User: The target is an NAD-dependent epimerase/dehydratase family protein from Streptomyces, possibly a single domain of it.
Target sequence: MHPVSVYANTKVWGEHQTALALSGRDDSYAVVRYFSVYGEPQVVKEDSHSWVVAWYGMRAALGLPLPLNGGGKQVRDFVHVDDIADATLLAALSPRAHRATLNVGTGRATSIREIADLVRLHHPEAALVHTPLPQGDPLGARAETTWMKEILRWEPAIGIEEGVQRYMRWLERTPQAIPGWLRPQSA
Starting binder sequence: MLKKLSKKSILEFLKNGEEEAELNAEPTSEEYENESEYEIVLLKADGKPDQPIPEEFTIPIYRRRKKS

Here is the predicted structure of the unmutated complex.
Amino acid sequence: MHPVSVYANTKVWGEHQTALALSGRDDSYAVVRYFSVYGEPQVVKEDSHSWVVAWYGMRAALGLPLPLNGGGKQVRDFVHVDDIADATLLAALSPRAHRATLNVGTGRATSIREIADLVRLHHPEAALVHTPLPQGDPLGARAETTWMKEILRWEPAIGIEEGVQRYMRWLERTPQAIPGWLRPQSA
Amino acid sequence: MLKKLSKKSILEFLKNGEEEAELNAEPTSEEYENESEYEIVLLKADGKPDQPIPEEFTIPIYRRRKKS
Repeated sequence: MHPVSVYANTKVWGEHQTALALSGRDDSYAVVRYFSVYGEPQVVKEDSHSWVVAWYGMRAALGLPLPLNGGGKQVRDFVHVDDIADATLLAALSPRAHRATLNVGTGRATSIREIADLVRLHHPEAALVHTPLPQGDPLGARAETTWMKEILRWEPAIGIEEGVQRYMRWLERTPQAIPGWLRPQSA
Repeated sequence: MLKKLSKKSILEFLKNGEEEAELNAEPTSEEYENESEYEIVLLKADGKPDQPIPEEFTIPIYRRRKKS
């Protein structure tokens, strides 16, 4: 269990909350923490693989193989952007969310391999290419969602299977969203 | 002129990689029986949504009552 990035972000977050409390503002606030966000019209920035649904979706659409580091055993709690938007709206409007910090996620851990398999439902011809597991790569985490459900009276509606299919259908309709740098033959 | 708080405006904020959005909220529920509008400010605490720390993003949501 190696949540190094999460620990560092938590400390910076605590300092930010302290600065907000000391600002002398008398307004209310809420905080939404959300996990691996995906969904249309998300695109991949060059040299970034943090958006794996978009990364695999676009590679598959281009006929490129899908790399799996260490078999893709790493997990994330993938939350569709539409669900994040609903949770954010509810948090902004709800008096129960005042001074609350809410973890917004599905509570489900989904492996990178599962994402690749879901993308391959749309593109069965996309090859999986197995690569060595990077040293020290974290295995991942899932959201603890008890307070989210209590405060918002809500839970995410879009499971990963549906969410990936929605993204792939959007990408099929919107091939111009695929950035030129990802096209190794024409870039 | 502030955009209204809505699912659409939140999606624009999330999907465009914006660091801040200021949105106008009207009281539409009996839970918000104040006579003034809210201003909602969304901030991205980490400032760079595509960095290689993909497990958590944090959005502070400030709610400011507007004087009528």
The complexes and the changes in binding discussed here come from a structure prediction model; none of it is measured in a lab. In the first round, the binder's S6 is replaced: S6→G. What does that do?

Model: S6 sits in a loop just before the binder's first helix, where it only grazes the target's L89. The replacement is predicted to bind worse, so the starting design remains the best design so far. The model no longer places the complex with confidence, so no new contacts can be read. So light a contact doesn't explain the loss; glycine's extra flexibility may unsettle this segment, but that is an inference.

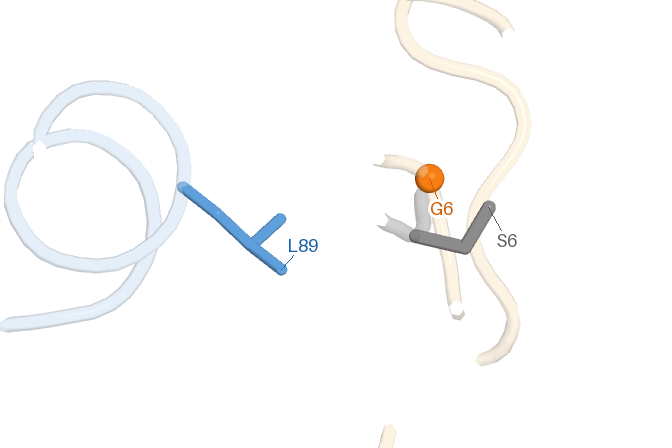
S6→G in the binder, with the old side chain in gray, the new one in orange and the target's L89 in blue. Here and below, any dashes link polar atoms that lie close in one sampled model; some don't hold up in repeat predictions, and the text doesn't count them.

User: Next come two replacements together, Y32→H and R63→Q. What were those residues doing?

Model: Y32, in a binder loop, lies against the target's L93, S94 and P95, and its side chain hydrogen-bonds to the backbone of S94. R63, on the binder's third strand, pairs backbone to backbone with the target's S28. Its side chain also bonds to S28 and to the backbone of A92 and S94, and rests on H98. The pair is predicted to be damaging, by a large margin, and isn't kept. No reliable contacts remain to describe. Glutamine is shorter than arginine and uncharged, so it probably can't replace all of those bonds, though the round doesn't separate the two changes.

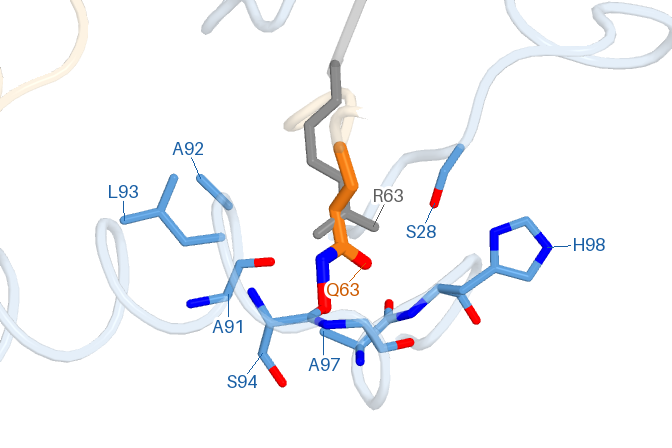
R63→Q in the binder, beside the target's S28, A91, A92, L93, S94, P95, A97 and H98.

User: Suppose Y32 stays, and the replacements are L5→F and R63→Q?

Model: L5 is a loop residue resting against the target's L89, A92 and L93, a nonpolar patch on a helix. R63 has the role just described, bonded to S28 and to the backbone near the end of that helix. Together the replacements are expected to reduce affinity greatly, and the best design so far is unchanged. The model gives no dependable placement for either new side chain. Phenylalanine is still nonpolar but bulkier, so it may fit this patch poorly; the glutamine could equally be at fault.

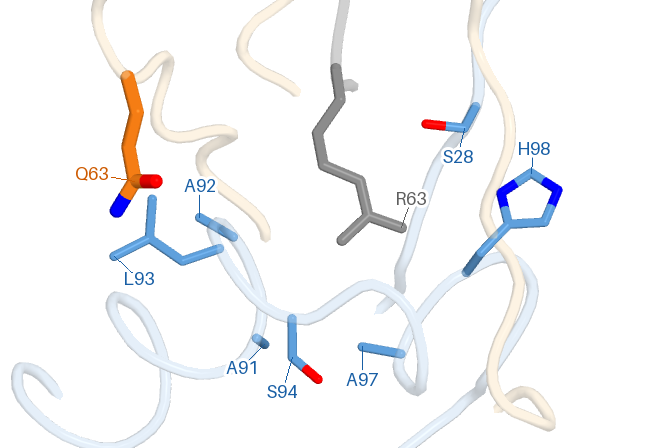
R63→Q laid onto the earlier design's pose, near the target's S28, A91, A92, L93, S94, A97 and H98.

User: What about S6→K with R63→I?

Model: S6 has only its slight touch on the target's L89, while R63 makes the hydrogen bonds to S28, A92 and S94. This pair is predicted to bind worse, though the drop is less severe than in the previous round. It isn't carried forward. Again the complex can't be placed reliably. Isoleucine's side chain can't hydrogen-bond, which would cost the interface R63's side-chain bonds, but the lysine came along too and the blame can't be assigned.

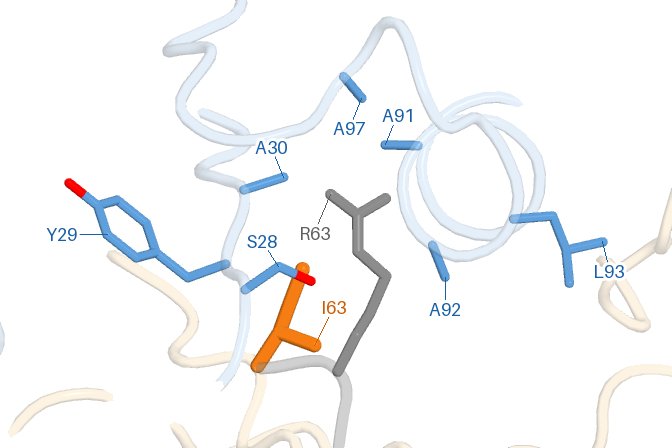
R63→I laid onto the earlier design's pose, near the target's S28, Y29, A30, A91, A92, L93 and A97.

User: Now a single replacement, E56→W. Where is E56?

Model: It sits in the loop leading into the binder's third strand, against the target's F35. The replacement is predicted to be tolerated, with no clear change in affinity, so the best design so far stays as it was. W56 keeps the contact with F35 and adds R33 and K11, with its backbone hydrogen-bonding to K11. The binder also shifts: E55 reaches the target's G140 and I59 reaches V32, while L14 loses A85. The large aromatic ring probably accounts for the wider contact, and the loss at L14 may offset it.

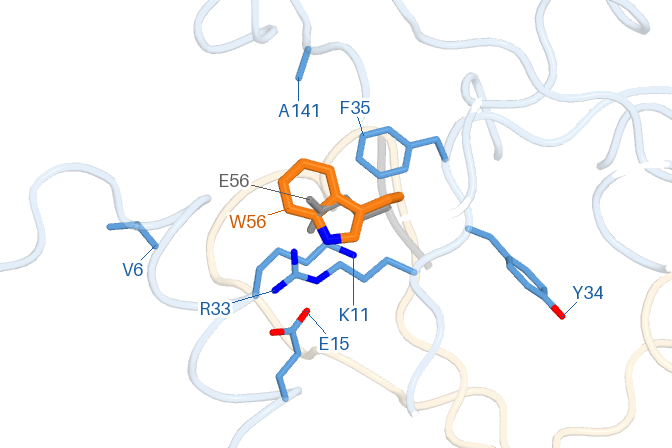
E56→W in the binder, among the target's V6, K11, E15, R33, Y34, F35 and A141.

User: Next, P27→I and S29→D together. Do those residues touch the target?

Model: Neither has a steady contact; both lie in the binder loop ahead of Y32. The pair is expected to enhance affinity by a large margin, so I27 and D29 are carried forward in the new best design so far. I27 now rests on the target's L93, while D29 still has no steady contact. Elsewhere, the binder's V41 gains H16, and E31 and Y32 both lose P95. A nonpolar isoleucine beside a leucine is a sensible match, but the round doesn't show how much of the gain belongs to either replacement.

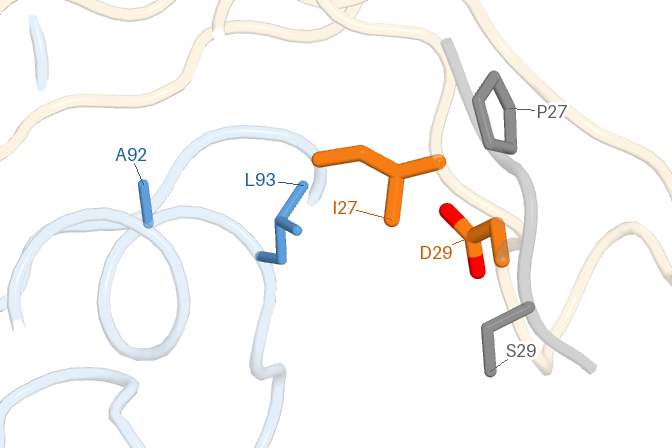
P27→I and S29→D, with the old binder laid onto the new pose, near the target's A92 and L93.

User: With I27 and D29 in place, what happens with L14→A and D50→E?

Model: L14, on the binder's first helix, fills a nonpolar spot formed by the target's V81, I84 and A85. D50 is a loop residue whose negative charge pairs with the target's K45. The outcome is predicted to be damaging, and strongly so; both residues are kept as they were. The new pose is too uncertain to yield contacts. Alanine is much smaller than leucine and would leave much of that spot empty, a likely reason. Glutamate retains the charge at position 50, but its longer side chain isn't cleared by this test.

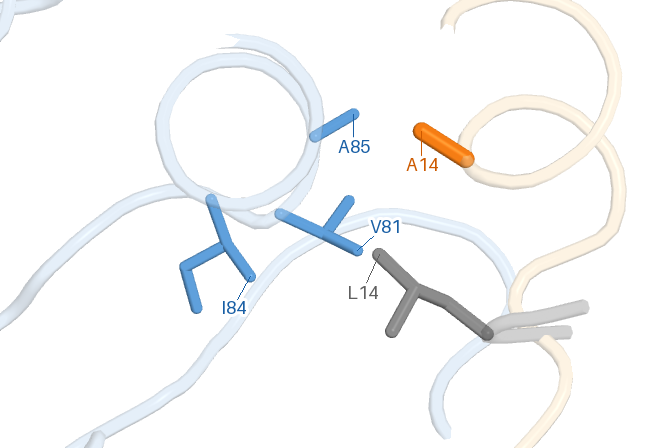
L14→A laid onto the earlier design's pose, beside the target's V81, I84 and A85.

User: And I59→F with R65→N?

Model: Both are on the binder's third strand. I59 pairs through its backbone with the target's V32 and rests its side chain on Y34. R65 lies against D26, and its backbone bonds to D27. These replacements are predicted to bind far worse, so neither is kept. There is no trustworthy new arrangement to compare. Phenylalanine is bulkier than isoleucine and may crowd the strand, while asparagine gives up the positive charge near D26; the two effects can't be told apart.

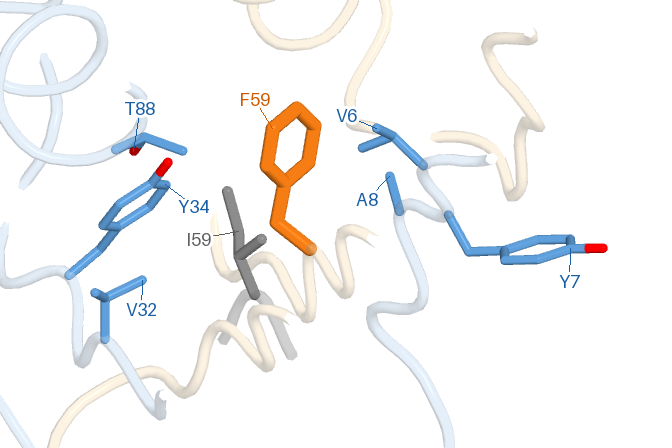
I59→F in the binder, near the target's V6, Y7, A8, V32, Y34 and T88.

User: A25→V looks like a small change. What does A25 touch?

Model: Only the target's L93, and lightly, from a binder loop. Even so, the replacement is expected to reduce affinity by a large margin, and A25 stays. V25 has the same light touch on L93. Around it, Y32 gains L93, I61 gains A30, and Y62 swaps its contact with Y29 for a hydrogen bond to D27. These contacts don't explain the loss. Valine's added bulk may strain the loop, but nothing in the modelled interface confirms it.

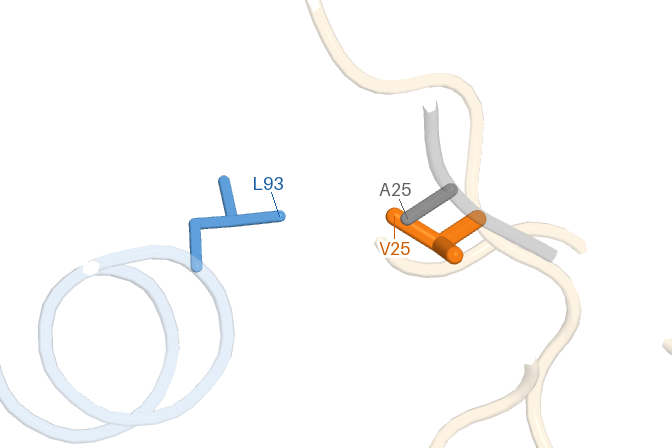
A25→V in the binder, beside the target's L93.

User: Take L42→A next. Is L42 part of the interface?

Model: It is on the binder's second strand and touches the target's T88. Its replacement by alanine is predicted to be tolerated: affinity is expected to stay about level, and the best design so far keeps its leucine. A42 has no steady contact, and the binder shifts a little. L14 gains Y34, Y32 gains L93 and E37 gains P95, while V41 loses H16, L43 loses V12 and F57 loses V37. Alanine is simply too small to keep the old contact, which suggests that touching T88 from here matters little.

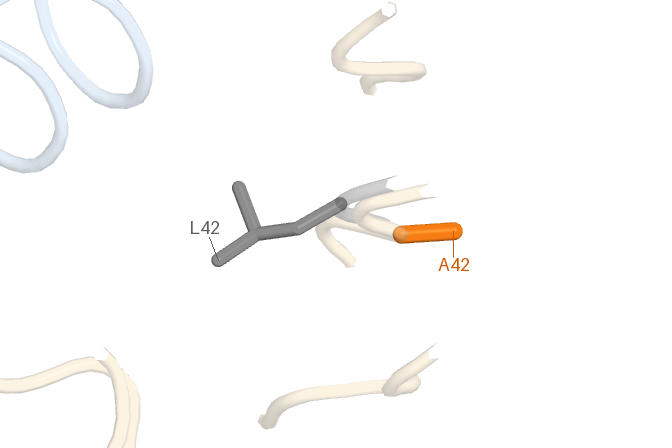
L42→A in the binder, with the old binder laid onto the new pose and no target residue close enough to draw.

User: What if position 42 becomes polar, L42→Q, alongside I59→Y?

Model: L42 provides the contact with the target's T88; I59 pairs with V32 and covers Y34. The combination is predicted to be damaging, with a large loss, and the best design so far doesn't change. The model can't settle on a pose. Tyrosine is bulkier than isoleucine, as phenylalanine was at the same position, so crowding at I59 is a reasonable suspicion. Polar glutamine in place of L42 could contribute as well.

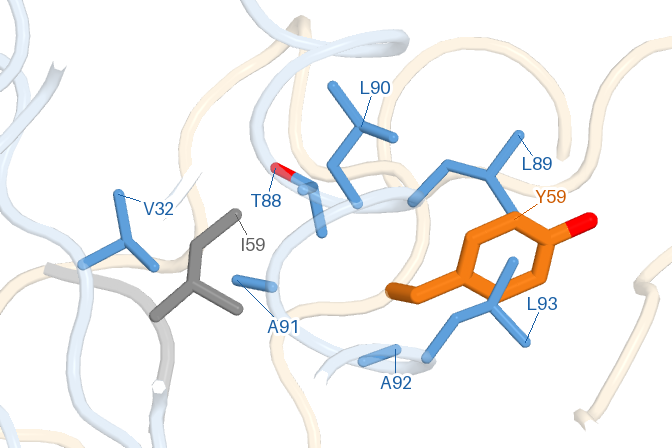
I59→Y laid onto the earlier design's pose, near the target's V32, T88, L89, L90, A91, A92 and L93.

User: Consider L5→Y and L42→T. What is at stake?

Model: L5 covers the target's L89, A92 and L93, and L42 touches T88. This pair is expected to reduce affinity sharply, so both leucines remain. No firm contacts can be read for the new residues. Tyrosine brings a bulky ring and a polar hydroxyl to a nonpolar patch, which may suit it badly, but threonine changed at the same time and its share is unknown.

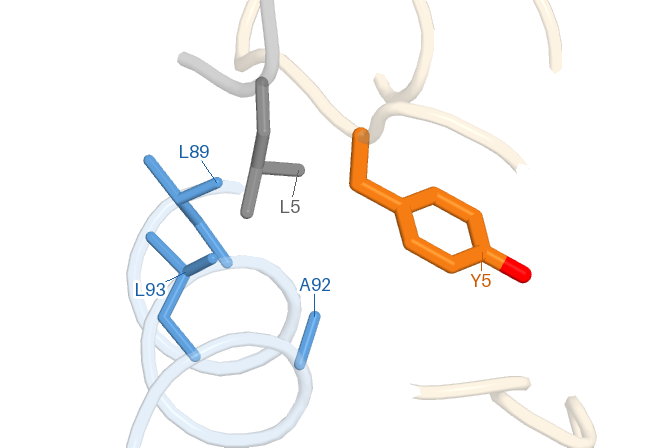
L5→Y in the binder, against the target's L89, A92 and L93.

User: Now I10→S with I61→V. Where do those two sit?

Model: I10 is on the first helix, resting on the target's A85, T88 and L89. I61 is on the third strand, where its backbone pairs with A30 and its side chain meets A91 and A92. The replacements are predicted to bind far worse, and neither is adopted. Confidence in the complex is lost, along with any readable contacts. Serine is small and polar, a poor substitute for isoleucine against mostly nonpolar neighbors. Valine is a milder change, but its effect isn't isolated here.

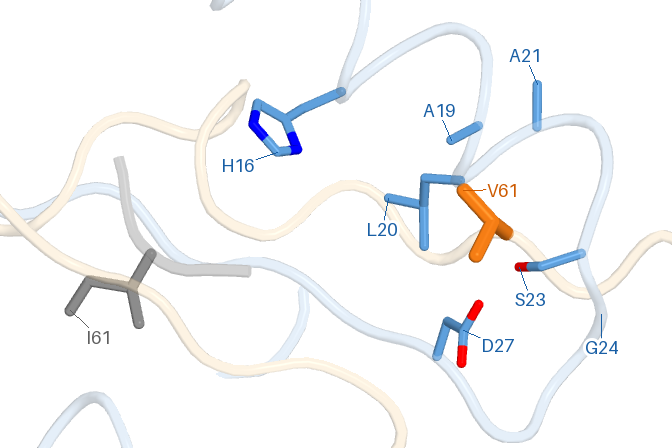
I61→V laid onto the earlier design's pose, near the target's H16, A19, L20, A21, S23, G24 and D27.

User: R64→N is a replacement on its own. What does R64 contact?

Model: The target's D27, from the binder's third strand. Losing the arginine is predicted to be damaging, by a wide margin, so it stays in the best design so far. The model finds no reliable position for N64. Arginine's positive charge suits the negative D27, whereas asparagine is neutral and shorter; that is the likeliest reading of the loss.

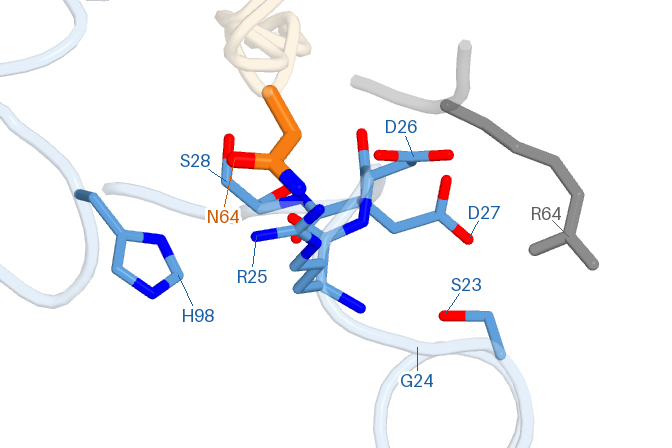
R64→N laid onto the earlier design's pose, near the target's S23, G24, R25, D26, D27, S28 and H98.

User: And I61→F together with R64→A?

Model: I61 pairs with A30 and lies on the target's A91 and A92, while R64 faces D27. The pair is expected to reduce affinity by a large margin and is set aside. This time the binder takes up a different pose, with F61 against the target's A19 and A64 touching nothing steadily. Alanine can't replace arginine's charge, and phenylalanine may be too large for the old site, so either change could have displaced the binder.

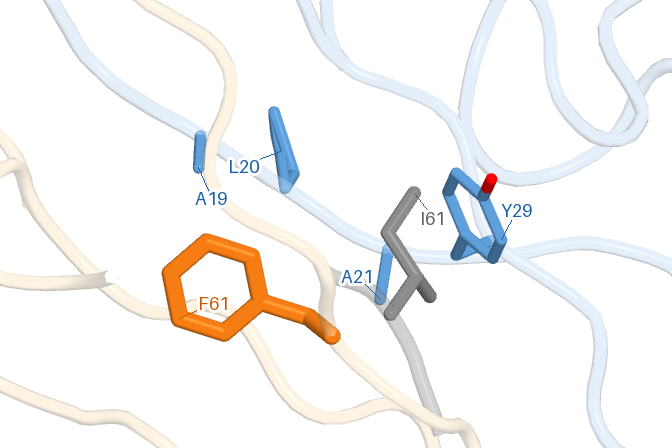
I61→F, with the old binder laid onto the new pose, near the target's A19, L20, A21 and Y29.

User: How about D46→L and R63→Q?

Model: D46, on the second strand, touches the target's Y7. In the current best, R63 pairs with S28, and its side chain bonds to S28 and to the backbone of L93. The two replacements are predicted to bind far worse, so D46 and R63 are retained. No dependable contacts emerge. Glutamine's shorter, neutral side chain again seems a poor stand-in for arginine, although the switch from a charged to a nonpolar residue at position 46 may also matter.

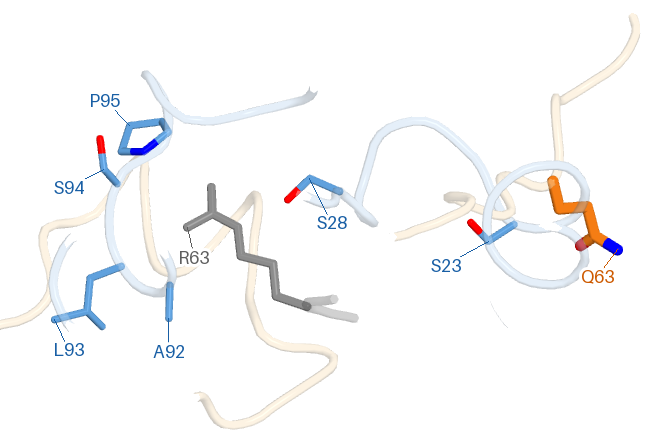
R63→Q laid onto the earlier design's pose, near the target's S23, S28, A92, L93, S94 and P95.

User: Try P60→T. What does the proline do?

Model: P60 lies on the third strand, between I59 and I61, and rests on the target's W13. Its replacement is predicted to be advantageous, a plain gain, so T60 joins I27 and D29 in the best design so far. T60 itself makes only light contact with A30 and V31. Nearby, R63 gains A92 and a side-chain bond to the backbone of A91. V41 trades H16 for A92, L43 loses V12 and Y62 loses H16. Threonine generally suits a strand better than proline does, which may help the neighboring residues settle.

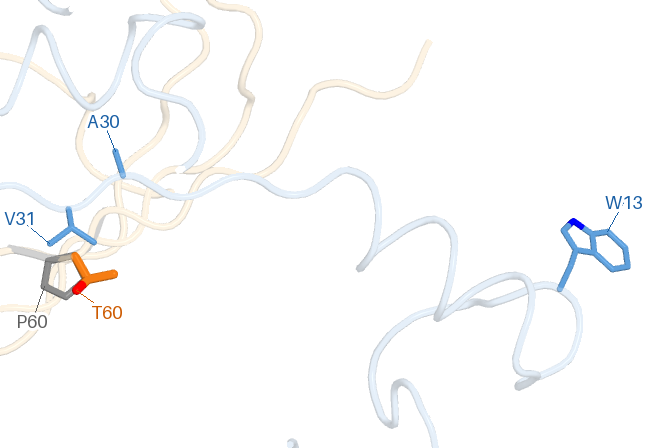
P60→T in the binder, near the target's W13, A30 and V31.

User: With T60 included, what do L14→F and E55→D do?

Model: L14 rests on the target's V81 and A85. E55, in a loop, touches S36, S50 and W51, pairs through its backbone with V37 and hydrogen-bonds to S50. The pair is predicted to be tolerated, with affinity essentially unchanged, and isn't carried forward. F14 now meets Y34, V81, I84 and T88. D55 keeps S50 and W51 and pairs with S36 and V37, but its bond to S50 is gone. I53 gains a backbone bond to W51, and F57 gains I84. Phenylalanine is large and nonpolar like leucine, which probably lets it fill the same region.

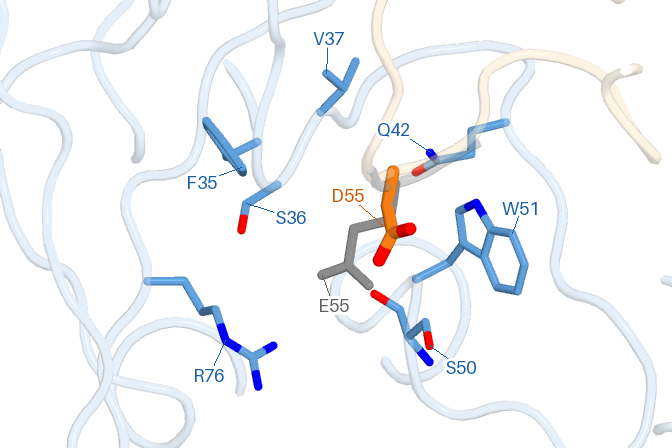
E55→D in the binder, near the target's F35, S36, V37, Q42, S50, W51 and R76.

User: Which design ends up as the best?

Model: The one with P27→I, S29→D and P60→T. It is predicted to bind far better than the starting design.
Best binder sequence: MLKKLSKKSILEFLKNGEEEAELNAEITDEEYENESEYEIVLLKADGKPDQPIPEEFTITIYRRRKKS

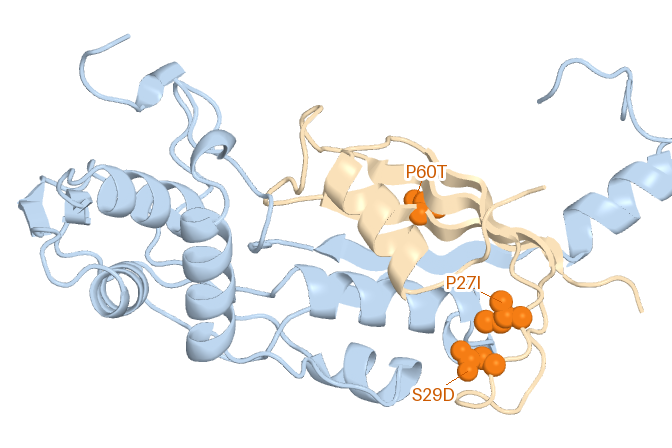
The whole final complex, with the target in pale blue, the binder in pale orange and the side chains that differ from the start as orange spheres.

User: So what does this target want from a binder?

Model: The predictions favor two surfaces working together. On the first, the binder's third strand lines up with the target's strand from S28 to Y34: F57, I59, I61 and R63 pair with Y34, V32, A30 and S28. I59 and I61 look best left as isoleucine, since every replacement tried there came with a large predicted loss, though always alongside another change. Threonine is favored over proline at position 60.

The end of that strand favors arginine. R64 has the clearest support, because its replacement by asparagine alone is predicted to be damaging beside D27. R63 bonds to S28 and the helix-end backbone, and both glutamine and isoleucine accompany losses there, never in isolation. R65 beside D26 is supported only by a paired test.

The second surface is the target's helix from V81 to L93. It favors nonpolar side chains at L5, I10, L11 and L14. Position 14 appears to need bulk: phenylalanine is tolerated in a pair, while a pair containing alanine is damaging. At L5, aromatic rings appear only in losing pairs, so leucine is the safer choice. I27 adds a plausible nonpolar contact with L93, though its gain is shared with D29.

Some positions look more forgiving. L42 can shrink to alanine and E56 can become tryptophan with little predicted change. Contact alone is a poor guide, however: S6 and A25 scarcely meet the target, yet replacing either one alone is predicted to hurt. The predictions therefore favor leaving those two alone, avoiding polar residues against the helix, and keeping positive charge near D26 and D27.